Side-chain changes in a minibinder against ComFB

The target is competence protein ComFB from Gammaproteobacteria.

Target sequence: MDSITNYYEKMVLDCIRRALAGTKAAHDDDYIADVACVALNRLPARYVRHIVDTRFFESESDYKTNAESVELAVNHALDYIKQRADESPDGTAHAKPGAGSK

Starting minibinder: SNGVDWDALIQYYMMLVRELNMQIFVRAKKKTKSKTIKAEIVALRAELAEAKGMLLYSYRNRQ

The two are predicted to dock like this:
């Protein structure tokens, strides 16, 4: 049975790591996961069964449109998580498990 | 068969196609593109076409 994959997930992770390149946060998997969740919740819930076909047939123009959406969502997520971390001086305030998404 | 892990190759080329698209995207959105950046984009597009071919080849050989 073919797996079901979120189209945006790996693009979001790549974008986060690129944005954090050269910082300690680039190696903080929990922080990256928290940012990824916020970003993915701002992107359409696009699930595909045939990710191989999707990647093969995706035009450069289609990729650009999707990558721009991902970049915007990731930038928002980074700002959101940074704001929350700044409001929690002990440094343990990652996105809470089970916290309501918006 | 014959010790080739076609599923691993499919995953590798899926990642490579995504990476090459990202590398093109980052360079293509620069407002001012040097001669070097333009040449890199051309080379990356050729690599992308090859990676897509290898992805399809690996997918077809999975049995």
């Amino acid at each position: 049975m073919d797996s079901i994959t979120n189209y945006y997930e790996k693009m979001v992770l790549d974008c986060i790591r690129r944005a954090l390149a050269g910082t300690k946060a680039a190696h903080d998997d929990d922080y990256i996961a928290d940012v990824a969740c916020v970003a993915l919740n701002r992107l359409p819930a696009r699930y595909v069964r045939h990710i191989v076909d999707t990647r093969f047939f995706e035009s450069e123009s289609d990729y650009k449109t999707n990558a721009e959406s991902v970049e915007l969502a990731v930038n928002h997520a980074l700002d959101y998580i940074k704001q929350r971390a700044d409001e929690s001086p002990d440094g343990t305030a990652h996105a809470k498990p089970g916290a309501g998404s918006k | 068969s014959n010790g080739v892990d076609w599923d691993a190759l499919i995953q590798y080329y899926m990642m490579l196609v995504r990476e090459l698209n990202m590398q093109i995207f980052v360079r293509a959105k620069k407002k001012t593109k040097s001669k070097t950046i333009k040449a890199e984009i051309v080379a990356l597009r050729a690599e992308l076409a090859e990676a897509k071919g290898m992805l399809l080849y690996s997918y077809r050989n999975r049995q």

Nothing here rests on a binding experiment: every structure and every effect is a computed prediction.

Trial 1. We begin with p.Asn21Thr, in the binder's first helix, which is predicted to diminish binding. The mutation trades an amide for a branched side chain bearing a hydroxyl. Neither version has a reliable placement on the target, so contacts cannot explain the difference. The starting design remains the template, meaning the best design so far, on which each new trial is built.

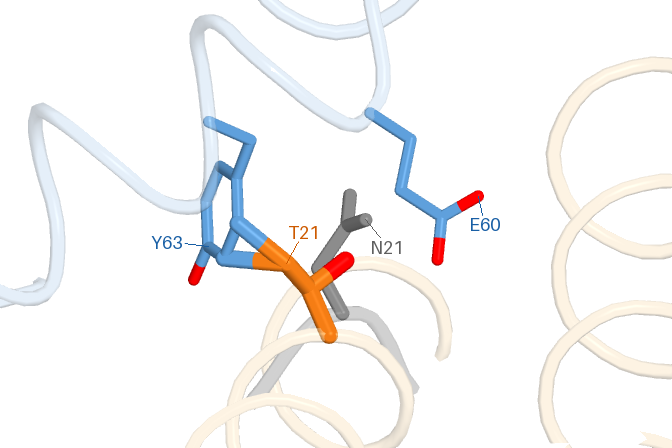
Binder mutation p.Asn21Thr, with the old side chain in gray, the new one in orange, and target residues Glu60 and Tyr63 in blue. Throughout, dashed lines are the polar contacts of just the one model drawn; the text follows the consensus of the predictions, so the two can differ.

Trial 2. The pair p.Val26Asp + p.Arg45Tyr is predicted to diminish binding as well. It adds a negative charge to the first helix and removes a positive one from the second. With the binder's position still uncertain, we cannot say which mutation matters, and neither is kept.

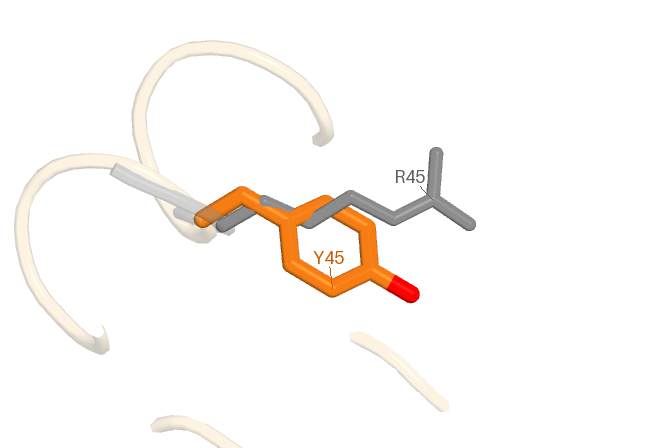
The p.Arg45Tyr site, with the old binder overlaid on the new pose and no target residue near enough to draw.

Trial 3. With p.Asn21Asp + p.Val26Glu, predicted binding diminishes. Both mutations put acidic side chains on the first helix, one replacing an amide and the other a small hydrophobic group. There are no dependable contacts to interpret, and the template stands.

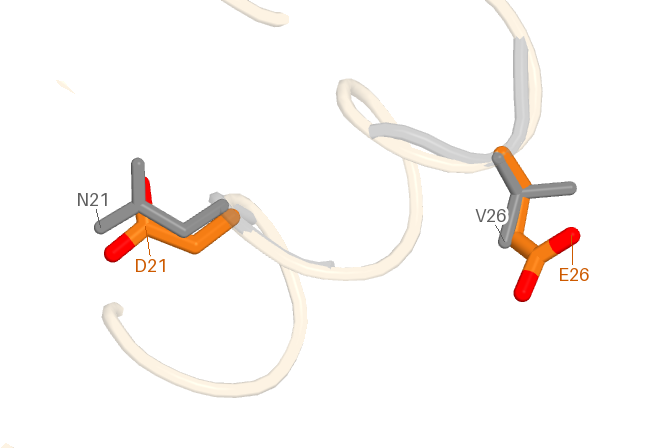
Mutations p.Asn21Asp + p.Val26Glu, with the old binder overlaid on the new pose and no target residue within drawing range.

Trial 4. Next comes p.Asn21Leu, which is expected to diminish binding. Leucine generally suits a helix better than asparagine does, yet the binder still finds no clear seat on ComFB. The cause is unresolved, and we keep Asn21.

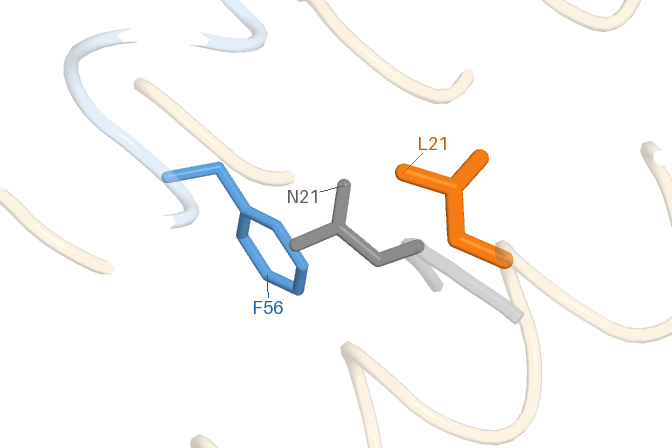
Mutation p.Asn21Leu with target Phe56, the old binder superimposed on the new pose.

Trial 5. The mutation p.Lys29His diminishes predicted binding. Late in the first helix, a long, positively charged side chain gives way to a shorter, mostly neutral ring. Both complexes are too uncertain to reveal a lost interaction, and the template retains its lysine.

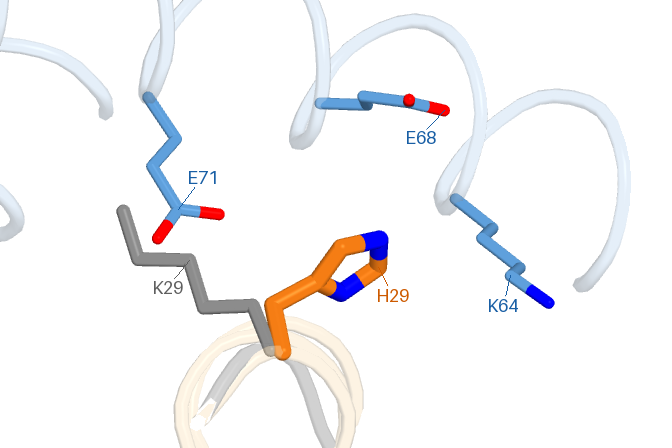
Mutation p.Lys29His with target Lys64, Glu68 and Glu71, the old binder superimposed on the new pose.

Trial 6. On the second helix, p.Lys52Trp is predicted to diminish binding. A bulky aromatic group replaces a flexible chain tipped with an amine. Again we have no trustworthy arrangement to read, before or after, so we continue from the starting design.

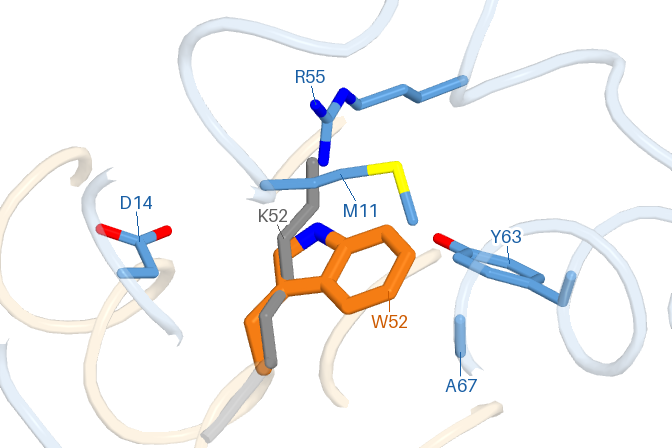
Mutation p.Lys52Trp with target Met11, Asp14, Arg55, Tyr63 and Ala67, the old binder superimposed on the new pose.

Trial 7. On the first helix, p.Met14Leu is predicted to boost binding. The binder now takes a well-defined position, with its Leu14 resting against target Ile51, Val52 and Arg55. Leucine is about as large as methionine but less flexible, and it plausibly makes a better fit to these hydrophobic side chains and the hydrocarbon stem of the arginine. Notice how conservative the chemical change is. This variant becomes the template.

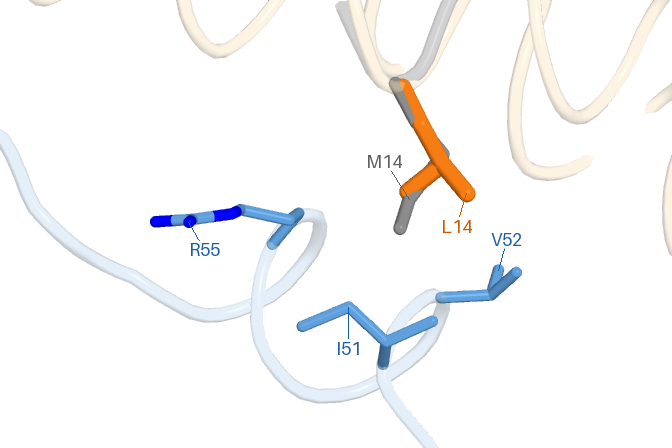
Mutation p.Met14Leu beside target Ile51, Val52 and Arg55.

Trial 8. Now consider p.Lys52Tyr, which is predicted to diminish binding sharply. In the template, binder Lys52 lies against target Phe56 and hydrogen-bonds to the backbone of both Phe56 and the loop residue Glu58. With tyrosine, the binder's placement becomes uncertain. A lysine amine can donate hydrogen bonds to several backbone carbonyls at once, an arrangement that a hydroxyl on a rigid ring probably cannot reproduce. Lys52 stays.

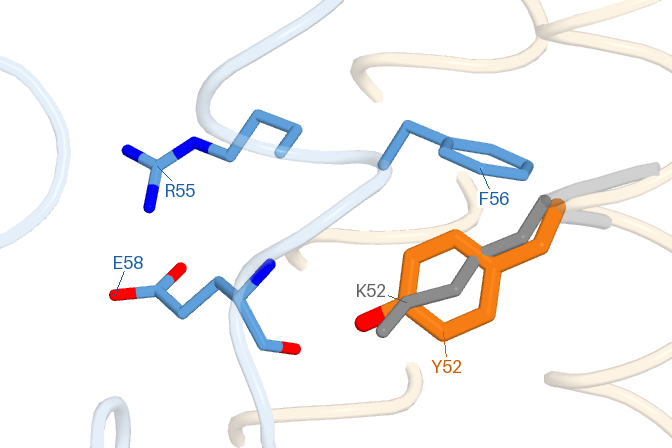
Mutation p.Lys52Tyr with target Arg55, Phe56 and Glu58, the variant overlaid on the template's pose.

Trial 9. Under p.Ile24Asn, computed binding is greatly diminished. Ile24, on the binder's first helix, sits against target Glu60, whereas the asparagine variant has no reliable binding geometry. Even a charged residue such as glutamate offers carbon atoms to pack against, and isoleucine may take advantage of them. Asparagine is also a poorer helix former, which could contribute. The template is unchanged.

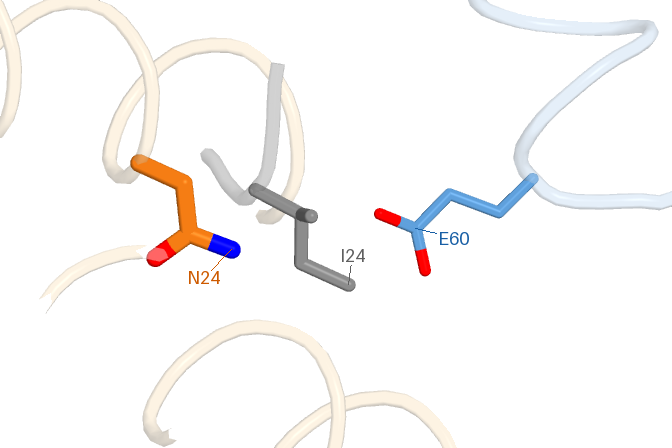
Mutation p.Ile24Asn with target Glu60, the variant overlaid on the template's pose.

Trial 10. The mutation p.Met22His boosts predicted binding. Methionine at this first-helix position leans on target Arg18; histidine keeps that contact and adds a hydrogen bond to the same residue. An unprotonated ring nitrogen can accept a hydrogen bond from arginine, which may explain the gain. Elsewhere, binder Val26 loses touch with target Arg18, while the binder's own Arg18 comes to rest against target Arg55. His22 joins Leu14 in the template.

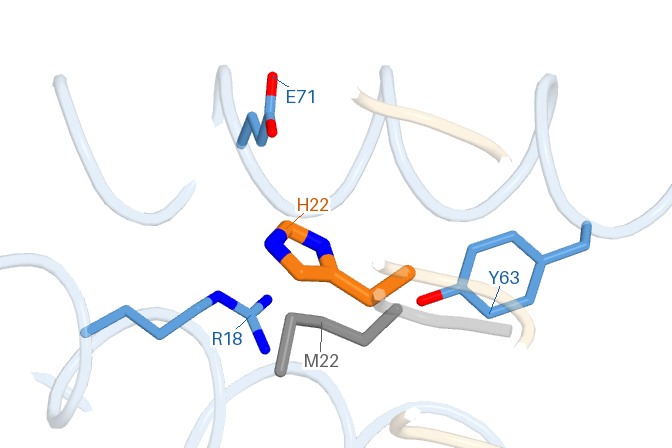
Mutation p.Met22His beside target Arg18, Tyr63 and Glu71.

Trial 11. Together, p.Ile24Asn + p.Lys52Leu are predicted to diminish binding severely. The template uses these positions to meet target Glu60 and the Phe56 and Glu58 backbone, and the variant can no longer be placed with confidence. Leucine's side chain cannot make lysine's hydrogen bonds. However, p.Ile24Asn was already very costly alone, so we cannot tell how much the leucine adds. Both are discarded.

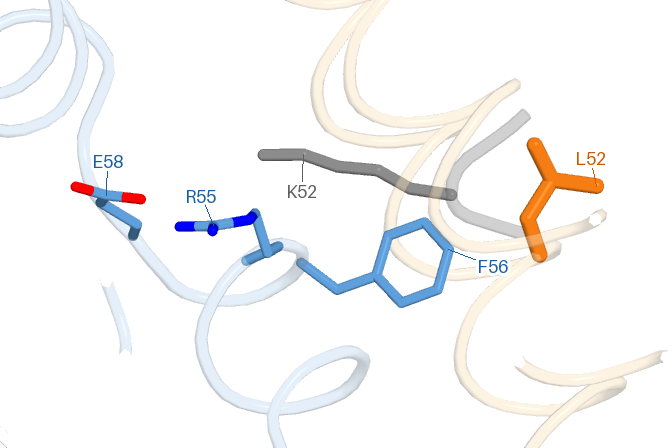
The p.Lys52Leu site with target Arg55, Phe56 and Glu58.

Trial 12. We return to p.Lys52Trp, now on the template carrying Leu14 and His22, and predicted binding diminishes steeply. The defined complex, with binder Lys52 bonded to the backbone of target Phe56 and Glu58, gives way to an uncertain one. As with tyrosine, the likely lesson is that aromatic surface is no substitute for a slender side chain that delivers an amine to the backbone. We keep the lysine.

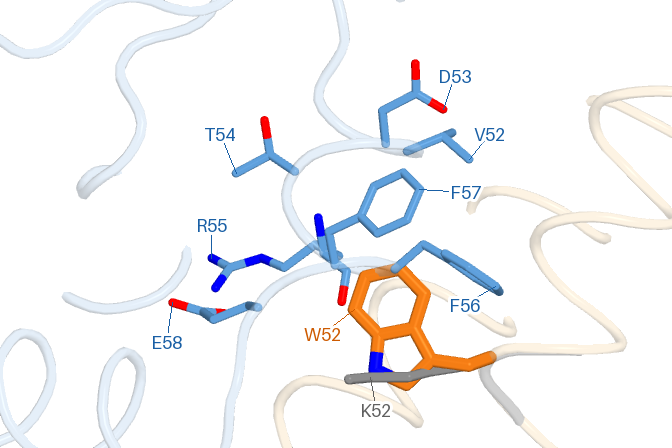
Mutation p.Lys52Trp with the target stretch from Val52 to Glu58, the variant overlaid on the template's pose.

Trial 13. The combination p.Asn21Leu + p.His22Trp is expected to diminish binding by a wide margin. Beforehand, binder Asn21 touches target Tyr63 and binder His22 hydrogen-bonds to target Arg18; afterward, no convincing placement remains. Tryptophan is larger than histidine and lacks its acceptor nitrogen, while Leu21 was unfavorable on the starting design. Either or both could be responsible, and neither goes forward.

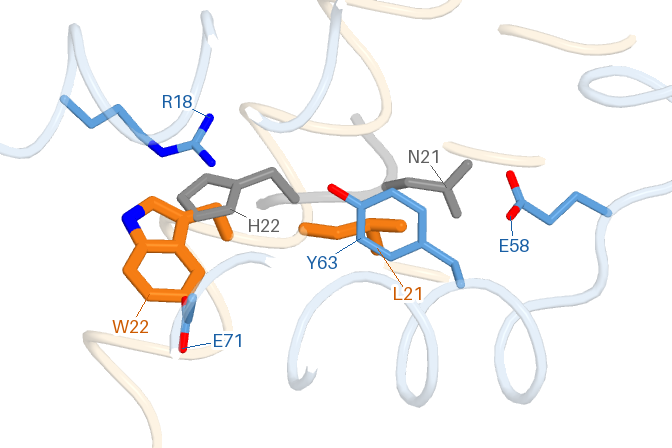
Mutations p.Asn21Leu + p.His22Trp with target Arg18, Glu58, Tyr63 and Glu71, the variant overlaid on the template's pose.

Trial 14. The combination p.Met15Asp + p.Arg18Leu, both on the first helix, is expected to boost binding. Binder Arg18 has mixed surroundings: it contacts target Lys10 and Arg55 and forms a salt bridge with Asp14, but its positive charge lies close to that of Arg55. Leucine gives up the salt bridge, removes the like-charge pairing, and packs against target Met11 and Tyr63 as well as Lys10 and Arg55. Binder Met15 has no persistent partner, and Asp15 only grazes target Lys10. The contacts suggest that leucine contributes more, though no variant separates the two. Both enter the template.

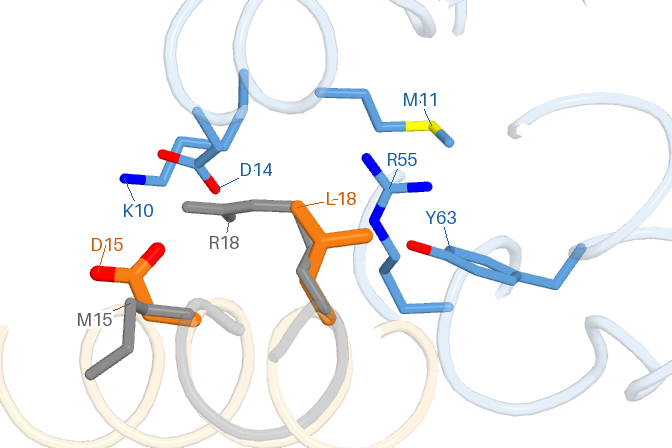
Mutations p.Met15Asp + p.Arg18Leu beside target Lys10, Met11, Asp14, Arg55 and Tyr63.

Trial 15. With p.Ile10Pro + p.Leu55Ala, modelled binding diminishes. Both positions face target Val52: Ile10 brushes it from the first helix, and Leu55 packs against it from the second. Proline makes no lasting contact, and alanine scarcely reaches. Binder Tyr59 gains a hydrogen bond and binder Arg62 a salt bridge, both with target Asp2, but these apparently do not compensate. Thinner hydrophobic cover over Val52, or a helix disturbed by proline, could account for the result. The template holds.

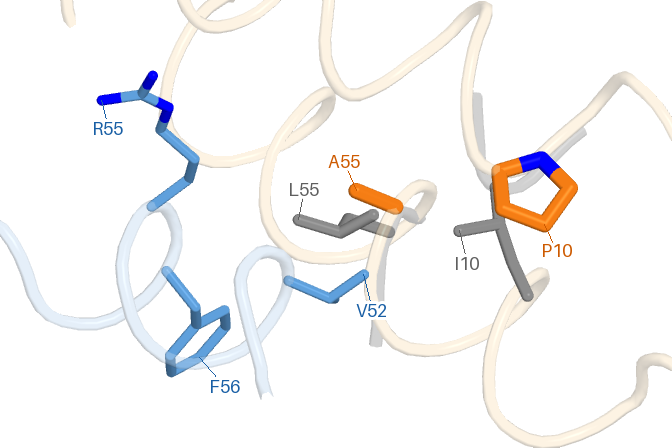
Mutations p.Ile10Pro + p.Leu55Ala beside target Val52, Arg55 and Phe56.

Trial 16. The single mutation p.Leu18Trp is predicted to diminish binding greatly. Tryptophan still meets target Lys10, Met11 and Arg55, but loses leucine's contact with Tyr63. That loss alone may not explain so large a drop. The broad, rigid ring probably fits poorly where leucine sits comfortably, suggesting that shape matters here along with hydrophobicity. Leu18 is retained.

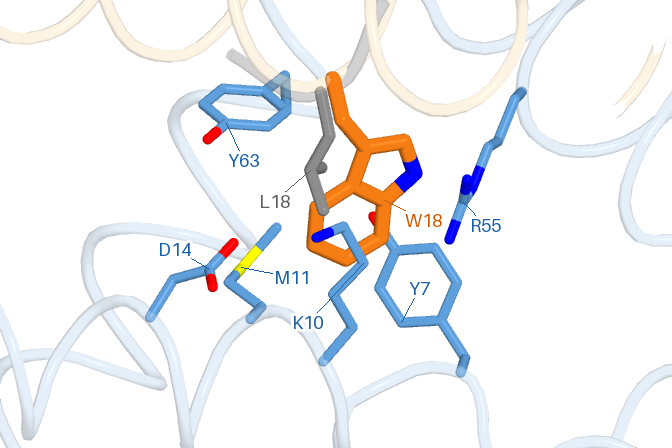
Mutation p.Leu18Trp among target Tyr7, Lys10, Met11, Asp14, Arg55 and Tyr63.

Trial 17. For p.Leu14Pro + p.Phe25Val, the prediction is strongly diminished binding. Proline at binder position 14 keeps contact with target Arg55 but loses Ile51 and Val52. Farther along the first helix, Phe25 spans target Tyr63, Lys64, Ala67, Glu68 and Glu71, whereas valine reaches only Tyr63 and Lys64. The hydrogen bond between binder His22 and target Arg18 also disappears. Packing thus shrinks at both sites, and proline may kink the helix, but we cannot divide the cost between the mutations. Neither is kept.

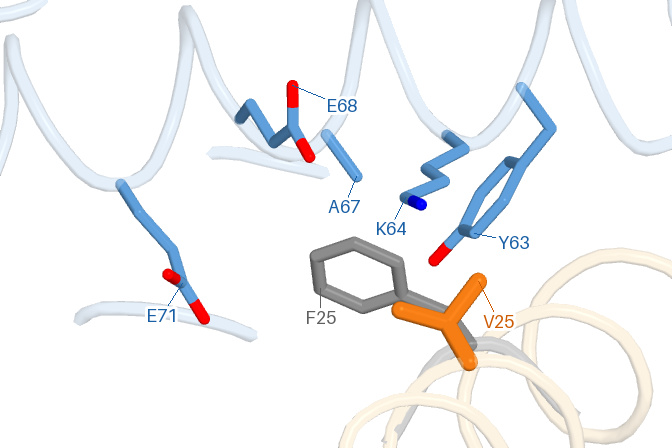
The p.Phe25Val site with target Tyr63, Lys64, Ala67, Glu68 and Glu71.

The best design in the series is the template from trial 14, carrying p.Met14Leu + p.Met15Asp + p.Arg18Leu + p.Met22His. It is predicted to bind far better than the starting design, and its interface is modelled with confidence.

Final minibinder: SNGVDWDALIQYYLDLVLELNHQIFVRAKKKTKSKTIKAEIVALRAELAEAKGMLLYSYRNRQ

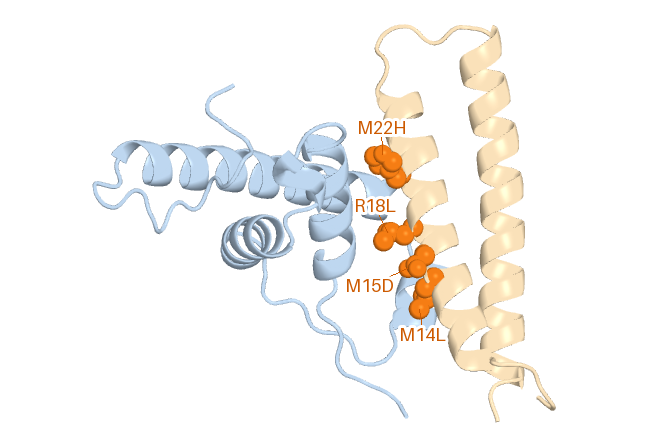
The whole final complex, with ComFB in pale blue, the binder in pale orange, and the side chains that differ from the start as orange spheres.

So what does ComFB want from a binder? Along the first helix, the predictions favor medium-sized aliphatic side chains at positions 14 and 18: Leu14 against target Ile51, Val52 and Arg55, and Leu18 among target Lys10, Met11, Arg55 and Tyr63. They favor a compact hydrogen-bonding residue, His22, opposite target Arg18, and a hydrophobic one, Ile24, against target Glu60. Binder Asn21 meets target Tyr63, and no variant replacing it comes out ahead. The ring of binder Phe25 covers the target helix from Tyr63 to Glu71, although it is tested only in a pair.

On the second helix, the clearest preference is for Lys52, which hydrogen-bonds to the target backbone at Phe56 and Glu58. Around it, binder Leu55 and Tyr59 cover target Val52, and binder Leu56 lies against target Phe56. The modelled interface also includes binder Val17 against target Arg55, and salt bridges from binder Lys29 to target Glu71 and from binder Arg45 to target Glu60, though the individual worth of these contacts is not established.

The predictions argue against aromatic residues at binder position 52, tryptophan at 18 and asparagine at 24. More tentatively, because the evidence comes from paired mutations, they also discourage a positive charge at position 18 beside target Arg55, proline within the first helix, and smaller side chains at positions 25 and 55.